User: The target is a DsrE/DsrF-like family protein from Halobacteria: MTGRQETVVHITTDEASGWEMALRNLQNLVRDRSVSTPPEEMSVVVNGPAVRFLLAGSPDAFKITKMAEAGVTISVCSNSLTRFDYDPEEIAEGATVVQSGIAEVVRAQQQGHHYLKLP

The starting antibody Fv is: VH: EVQLVQSGAEVKKPGASVKVSCKASGYNIETNYVHWVRQAPGQGLEWIGYINPFFDDITYRRKFQGRVTMTADTSTSTVYMELSSLRSEDTAVYYCARIWRNYRVSTVEAYWGQGTLVTVSS VL: DVQVTQSPSSLSASVGDRVTITCRSSQSLQGSGGKNRLSWYLHKPGKAPQLLIYEASNRESGVPDRFSGSGSGTDFTLTISSLQPEDFATYYCQQYRDYVWTFGQGTKVEIK

Predicted structure:
């Protein structure tokens, strides 16, 4: 593997305060030039109970759409949506449904990307 | 269609300030990086800085730190670059640019404003 | 801070000539996926800069195929395979790793 490593951010919290802190830390990370994490080199994987925050009706769903517009790749675990009986068609615009969030994280790490669990 | 339209040419005296506007249409300025670049007569292209309102990410080249301020007004879809304490060396054409890249699929969207001539003379 | 240096500063060439411009970076421009964060621009007086090449070797839409980019890491090359009269311009390499930009000093290409 050659070249610069991307960052995969993994979010699983079921607490609204944890979700809000994770989003704030993502924005802080993008703007911090000392670690150089541009939006296009960041991938966010949401699985477990955190998937409920990606429902289009949730308070922070619009931030997901804006992060995707800014170039962040946002993946939501289909297995988690199924486990919590959420409809994939109700996920915020900009997020991509993937079969397994954990598999996406493993694949990113196998490519040598940095792993960051948030909050 | 994406367009960036800049304010008109300005003539300033040394020590004054200039505020150049860049009005965007066809995309959301809140979530996009807008860069400012200038070219003085007989000189190359010089990057000044960028702004992205969503990330609150504003960065200036060190040479301009303390003299440049970039702001955005999302309600009018306009980005501003203000340069203070002008000197004759600041005479240049100033450009705004929106360059969006998707590194995963190797695509780019590149749009430049038409340029704004700022002349600093006594 | 990433610096980029172009060579030559200027050149004169005839229509039909093969022109080569080099760009050297003080740090590797290779980013995620092995992709090089380097662009080449064409700039003519009175016009906005025109993107020619991005990611070191990808030609922008509408750019003639006589323009090509190559290189990796710290060493990059723009080649014009058969110079045309409209190619009189100043050419800049530009690094965009980490969304901070640095332009080379430029290469002025004059057509005899």
């Amino acid at each position: 593997m050659t070249g610069r490593q991307e960052t995969v951010v993994h979010i699983t919290t079921d607490e609204a305060s944890g979700w809000e802190m994770a989003l704030r830390n993502l924005q802080n990370l993008v703007r911090d030039r000392s670690v150089s994490t541009p939006p296009e080199e960041m991938s966010v994987v949401v699985n477990g109970p955190a998937v409920r925050f990606l429902l289009a009706g949730s308070p922070d769903a619009f931030k997901i759409t804006k992060m995707a517009e800014a170039g962040v790749t946002i993946s939501v675990c289909s297995n988690s949506l199924t486990r919590f009986d959420y409809d994939p068609e109700e996920i915020a615009e900009g997020a991509t449904v993937v079969q397994s969030g954990i598999a996406e994280v493993v694949r990113a790490q196998q490519q040598g990307h940095h792993y960051l669990k948030l909050p | 269609e994406v367009q960036l339209v800049q304010s008109g040419a300005e003539v300033k005296k040394p020590g004054a300030s200039v505020k150049v506007s860049c009005k965007a249409s066809g995309y959301n300025i809140e979530t996009n990086y807008v860069h400012w670049v200038r070219q003085a007569p007989g000189q190359g292209l010089e990057w000044i800085g960028y702004i992205n309102p969503f990330f609150d990410d504003i960065t200036y080249r060190r040479k301009f730190q303390g003299r440049v301020t970039m702001t955005a007004d999302t309600s009018t879809s306009t980005v501003y670059m203000e340069l203070s304490s002008l000197r004759s060396e600041d005479t240049a054409v100033y450009y705004c640019a929106r360059i969006w890249r998707n590194y995963r699929v190797s695509t780019v969207e590149a749009y430049w404003g038409q340029g704004t001539l700022v002349t600093v003379s006594s | 801070d990433v610096q980029v240096t172009q060579s030559p500063s200027s050149l004169s060439a005839s229509v039909g000539d093969r022109v080569t411009i080099t760009c050297r970076s003080s740090q590797s421009l290779q980013g995620s996926g092995g992709k090089n964060r380097l662009s080449w621009y064409l700039h003519k007086p009175g016009k906005a800069p025109q993107l020619l090449i991005y990611e070191a070797s990808n030609r922008e839409s509408g750019v003639p195929d006589r323009f090509s980019g190559s290189g990796s890491g710290t060493d990059f090359t723009l080649t014009i395979s058969s110079l045309q009269p409209e190619d009189f311009a100043t050419y800049y390499c530009q690094q965009y790793r980490d969304y901070v930009w640095t332009f080379g000093q430029g290469t002025k290409v004059e057509i005899k």

Where does it sit on the target?

Reply: The modelled site spans helical residues Q27, V30, R31 and part of K63 to A70, the S36 to E41 loop, the N-terminal stretch around R4 and E6, and strand residue T73. Numbering is sequential along each chain, with no antibody scheme applied. All structures and binding effects here are computed, and would need experiments to confirm them. Each candidate is compared with the parent, meaning the best design so far.

User: What does heavy-chain F54L + light-chain Q30L do?

Reply: Predicted affinity is about unchanged, so the parent stays. In CDR-H2, leucine keeps the contacts with target K66 and M67 and the backbone hydrogen bond to Q27. In CDR-L1, the other leucine retains the backbone bond to target R4 and adds contact with G3. Heavy-chain N28 loses its hydrogen bond to target E69.

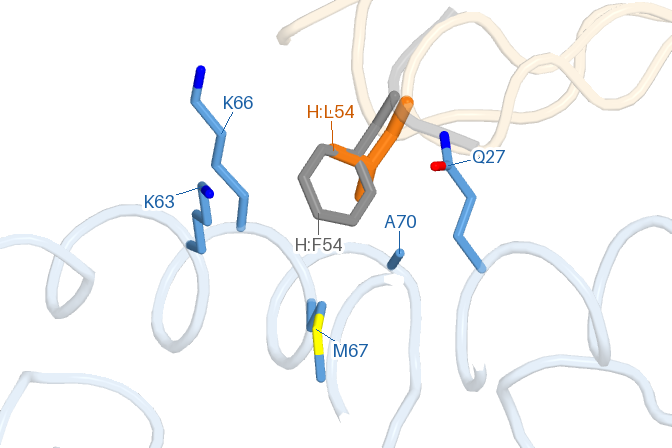
Heavy-chain F54L near target Q27, K66 and M67, with the old side chain gray, the new one orange and target residues blue. Only one of the repeated predictions is pictured each time, with dashes for its possible hydrogen bonds; the discussion ignores those that don't recur across predictions.

User: And heavy-chain F54L alone?

Reply: Predicted affinity decreases. No reliable pose emerges, but leucine may cover target K66 and M67 less fully than the aromatic ring. Light-chain Q30L may have offset that cost in the pair.

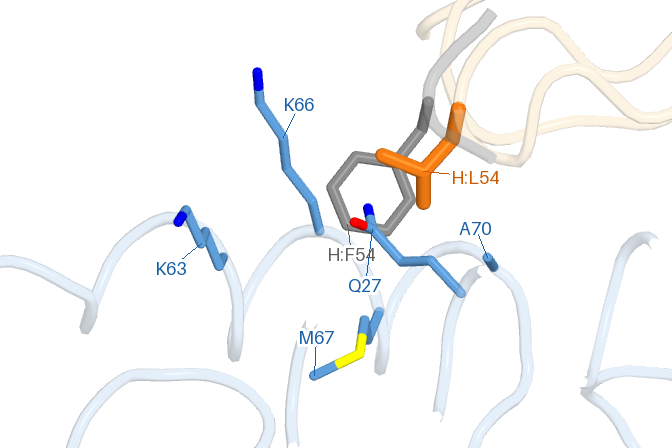
Heavy-chain F54L beside target Q27, K66 and M67.

User: What about heavy-chain F54W?

Reply: Predicted affinity stays roughly level. Tryptophan keeps the backbone bond to target Q27 and lies against Q27, K63 and K66, giving up M67, while heavy-chain D57 gains a salt bridge to target R33. A larger aromatic ring seems tolerated without advantage, and phenylalanine stays.

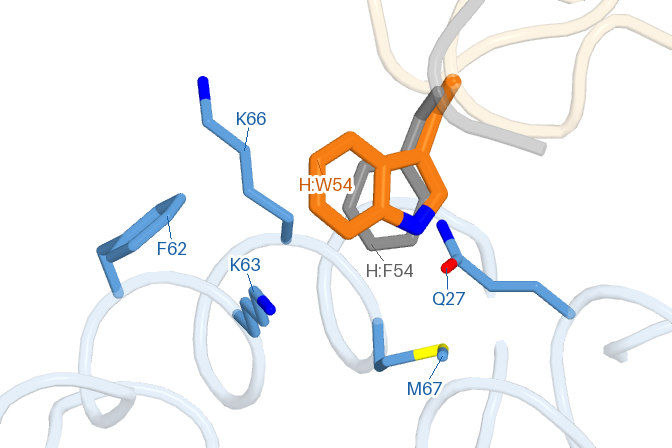
Heavy-chain F54W among target Q27, K63, K66 and M67.

User: How does heavy-chain T31K fare?

Reply: Predicted affinity decreases sharply. This CDR-H1 threonine nestles against target K66, E69 and A70 and hydrogen-bonds to E69. The candidate cannot be placed with confidence, though lysine is plausibly too long for that spot.

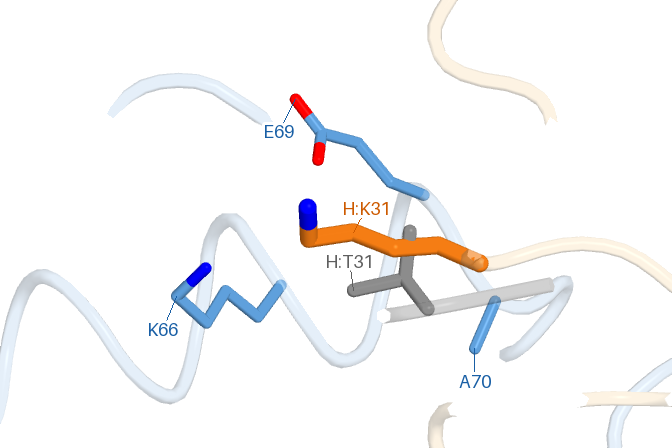
Heavy-chain T31K beside target K66, E69 and A70.

User: And light-chain G31S?

Reply: It brings a large decrease in predicted affinity. The CDR-L1 glycine only grazes target G3 and R4, and the candidate has no dependable pose, so contacts do not explain the loss. The loop may need glycine's backbone freedom.

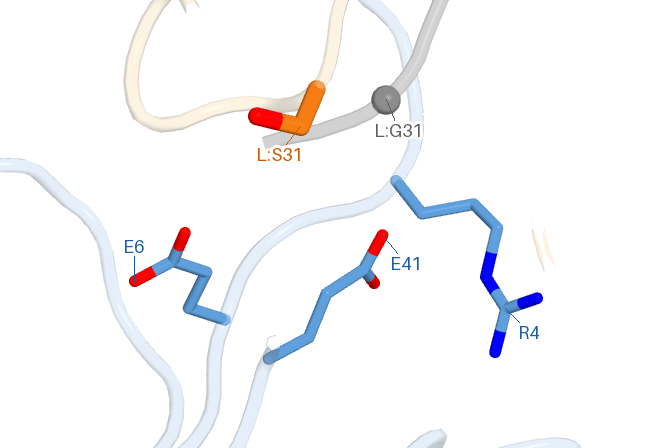
Light-chain G31S near target R4, E6 and E41.

User: What happens with heavy-chain Y103N?

Reply: Predicted affinity holds about steady, and the mutation is not kept. In CDR-H3, the ring's contact with target E40 gives way to a hydrogen bond to that residue's backbone, perhaps an even trade. Light-chain D98 also comes near the similarly charged target E41.

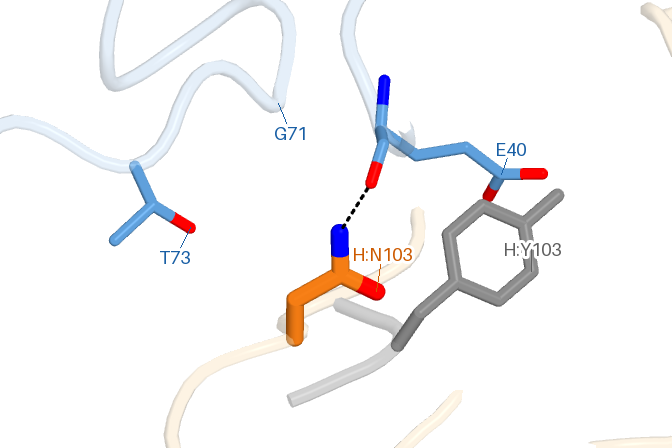
Heavy-chain Y103N near target E40, G71 and T73, with the old binder laid onto the new pose.

User: How about heavy-chain E30R?

Reply: Predicted affinity decreases greatly. The CDR-H1 glutamate rests against target K66 and forms a salt bridge with it. The new pose is uncertain, but reversing the charge probably turns attraction into repulsion.

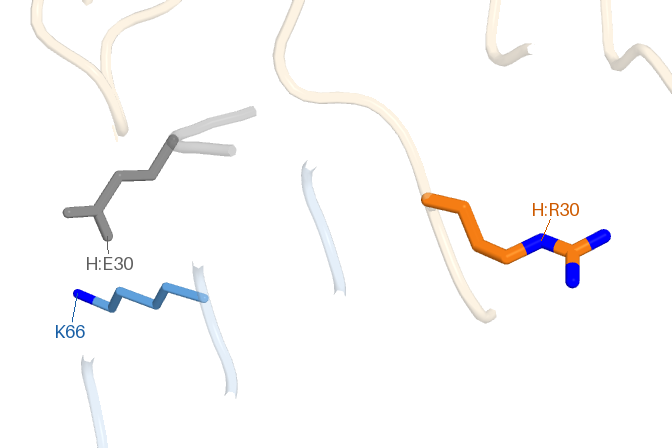
Heavy-chain E30R beside target K66, with the candidate laid onto the parent's pose.

User: What does light-chain Q30S do?

Reply: There is little change in predicted affinity, so glutamine stays. Its backbone bond to target R4 is lost, and serine merely brushes target T2, G3 and R4. This position appears to contribute little through its glutamine.

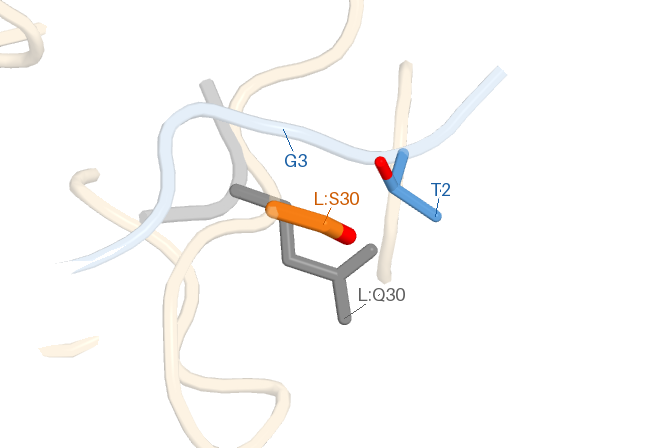
Light-chain Q30S near target T2 and G3.

User: And heavy-chain W100K?

Reply: Predicted affinity increases, making this candidate the parent. The CDR-H3 tryptophan hardly engages target E69, A70 and G71, whereas lysine hydrogen-bonds to the E69 backbone. Carbonyls near a helix end are often free to accept such bonds, which may favor a flexible, positive donor. Heavy-chain T31 meanwhile loses its hydrogen bond to target E69.

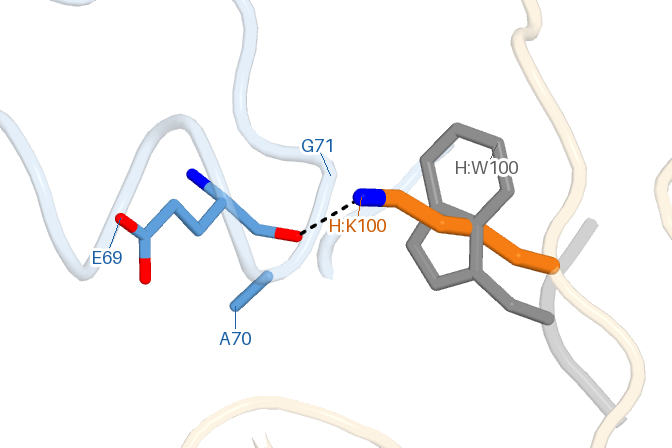
Heavy-chain W100K beside target E69, A70 and G71.

User: What does light-chain G31S do on this parent?

Reply: Predicted affinity decreases, so glycine stays. It skims target G3, R4 and E6, while serine skims only R4, and neighboring light-chain S32 loses its hydrogen bond to target E6. That fits the idea that a side chain here disturbs the loop.

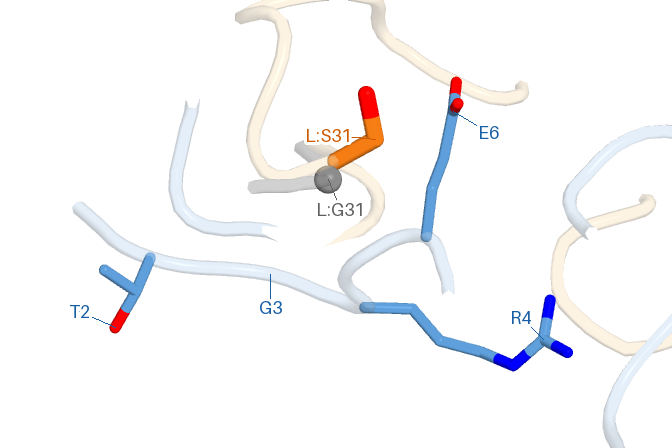
Light-chain G31S near target G3, R4 and E6.

User: How does light-chain Y99K fare?

Reply: It increases predicted affinity and is carried forward. The CDR-L3 tyrosine lies along target P38, P39 and E40, hydrogen-bonding to E40. Lysine keeps only P38 of these, but reaches the backbone of target V30 with a hydrogen bond. On the heavy chain, T31 regains its bond to target E69, Y103 meets target E41, and R104 gains a salt bridge to target E6, so the benefit may be spread across the interface.

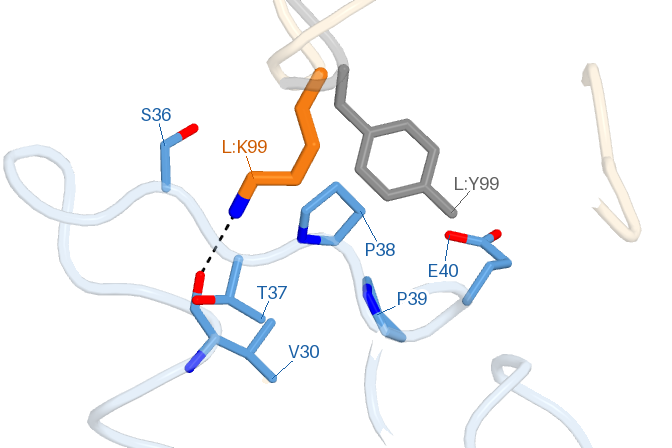
Light-chain Y99K among target V30, P38, P39 and E40.

User: What about heavy-chain N52L?

Reply: Predicted affinity increases, and this becomes the parent. The CDR-H2 asparagine has no lasting target contact, while leucine settles against target P39, a plausible nonpolar match. Nearby, the backbone bond to target Q27 passes from heavy-chain F54 to F55, which loses contact with target A70. Heavy-chain F54 and D57 pick up target K63 and V30, respectively.

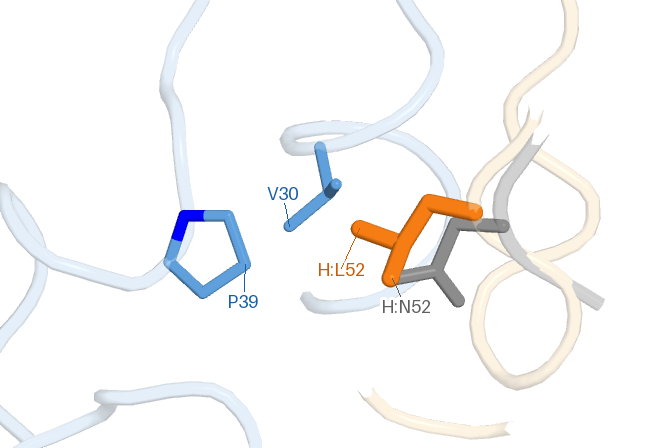
Heavy-chain N52L beside target V30 and P39.

User: And heavy-chain T31Y?

Reply: Predicted affinity decreases steeply. Threonine fits against target K66, E69 and A70, whereas tyrosine yields no trustworthy pose. With both lysine and tyrosine faring badly, limited room is the likely shared cause.

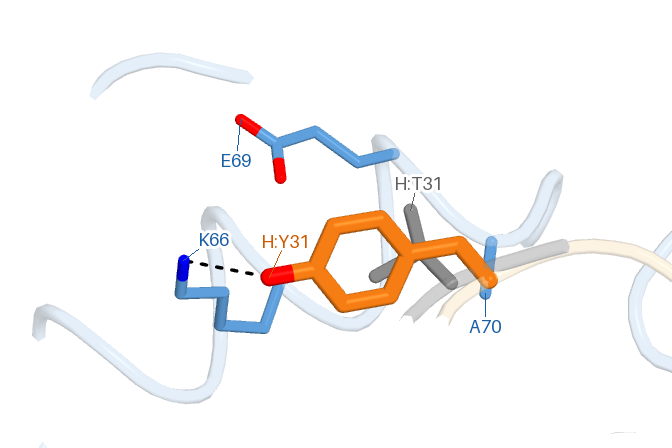
Heavy-chain T31Y beside target K66, E69 and A70.

User: What happens with light-chain D98Q?

Reply: A large decrease in predicted affinity follows. The CDR-L3 aspartate forms a salt bridge with target R4 and contacts S36, including through a backbone hydrogen bond. Neutral glutamine simply leans on target R4, suggesting that the charge matters. Heavy-chain D57 also loses contact with target V30, and heavy-chain R104 its hydrogen bond to target T73.

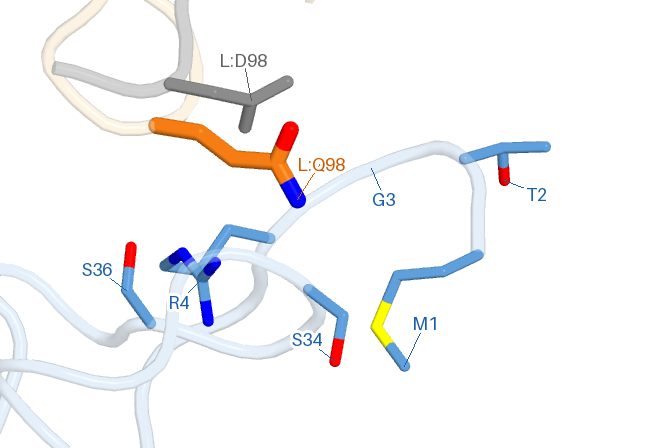
Light-chain D98Q near target R4 and S36.

User: How about heavy-chain L52F + D56Y?

Reply: Together they sharply decrease predicted affinity. Phenylalanine keeps target P39 and adds A70. Tyrosine keeps the contact and backbone bond with target R31 but forfeits the salt bridge. Heavy-chain N28 loses its bond to target E69, heavy-chain F55 swaps target M67 for A70, and the bond to target Q27 returns to heavy-chain F54. Lost charge or added bulk could be responsible, as neither mutation is tested alone.

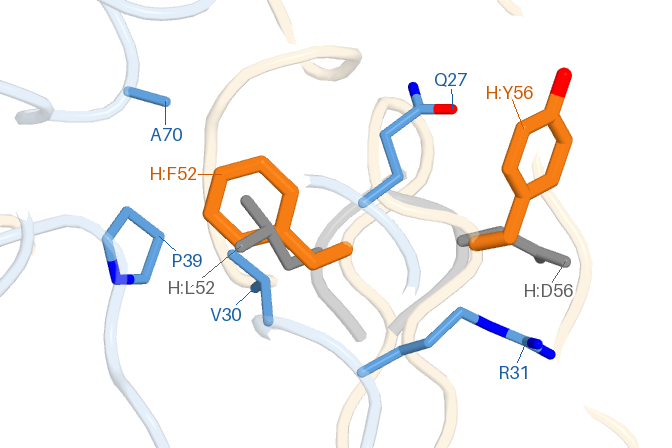
Heavy-chain L52F + D56Y among target Q27, R31, P39 and A70.

User: And heavy-chain D57N + light-chain K99R?

Reply: Predicted affinity increases, and both are kept. The CDR-H2 asparagine retains contact with target V30 but drops R31, while arginine stays against target P38 without lysine's bond to the V30 backbone. Heavy-chain Y33 moves from target P39 to E40, forming a hydrogen bond, and heavy-chain F55 regains target A70. The mutated residues only lose contacts, so the gain may come from these shifts, and neither mutation can be credited separately.

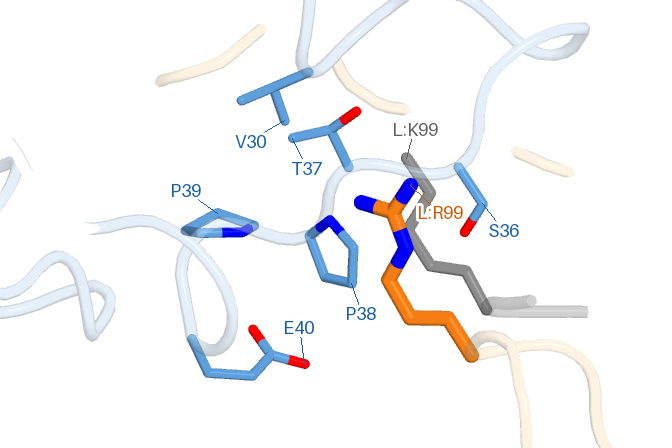
Light-chain K99R near target V30, P38 and E40.

User: Which design comes out best overall?

Reply: That candidate, whose sequence is: VH: EVQLVQSGAEVKKPGASVKVSCKASGYNIETNYVHWVRQAPGQGLEWIGYILPFFDNITYRRKFQGRVTMTADTSTSTVYMELSSLRSEDTAVYYCARIKRNYRVSTVEAYWGQGTLVTVSS VL: DVQVTQSPSSLSASVGDRVTITCRSSQSLQGSGGKNRLSWYLHKPGKAPQLLIYEASNRESGVPDRFSGSGSGTDFTLTISSLQPEDFATYYCQQYRDRVWTFGQGTKVEIK

Relative to the start, it carries heavy-chain N52L + D57N + W100K and light-chain Y99R. Its predicted affinity is far higher, and its interface is modelled with confidence.

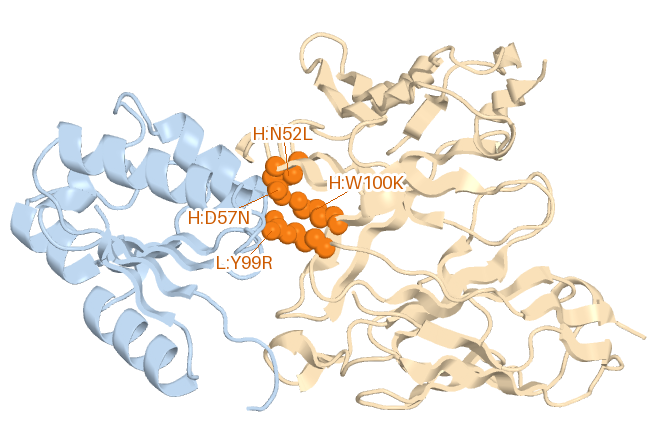
The whole final complex, with the target pale blue, the binder pale orange and side chains that differ from the start as orange spheres.

User: What does this target want from a binder?

Reply: The predictions favor a nonpolar CDR-H2 patch with well-matched charges around it. Heavy-chain L52 covers target P39, an aromatic at heavy-chain 54 lies along target K63 and K66, and heavy-chain F55 spans target Q27, V30, P39, M67 and A70.

Acidic side chains are favored at heavy-chain 30 and light-chain 98, facing target K66 and R4. Long basic ones suit heavy-chain 100, by the target E69 backbone, and light-chain 99, by target P38, where arginine is supported only together with heavy-chain N57. Heavy-chain R104 and light-chain R37 pair with target E6 and E41, though, like heavy-chain F55, they are never varied. Light-chain 30 and heavy-chain 103 look more forgiving.

The predictions argue against removing or reversing those acidic charges, putting bulk at heavy-chain 31, replacing light-chain G31 with serine, shrinking heavy-chain F54 to leucine alone, or placing aromatics at heavy-chain 52 and 56 together.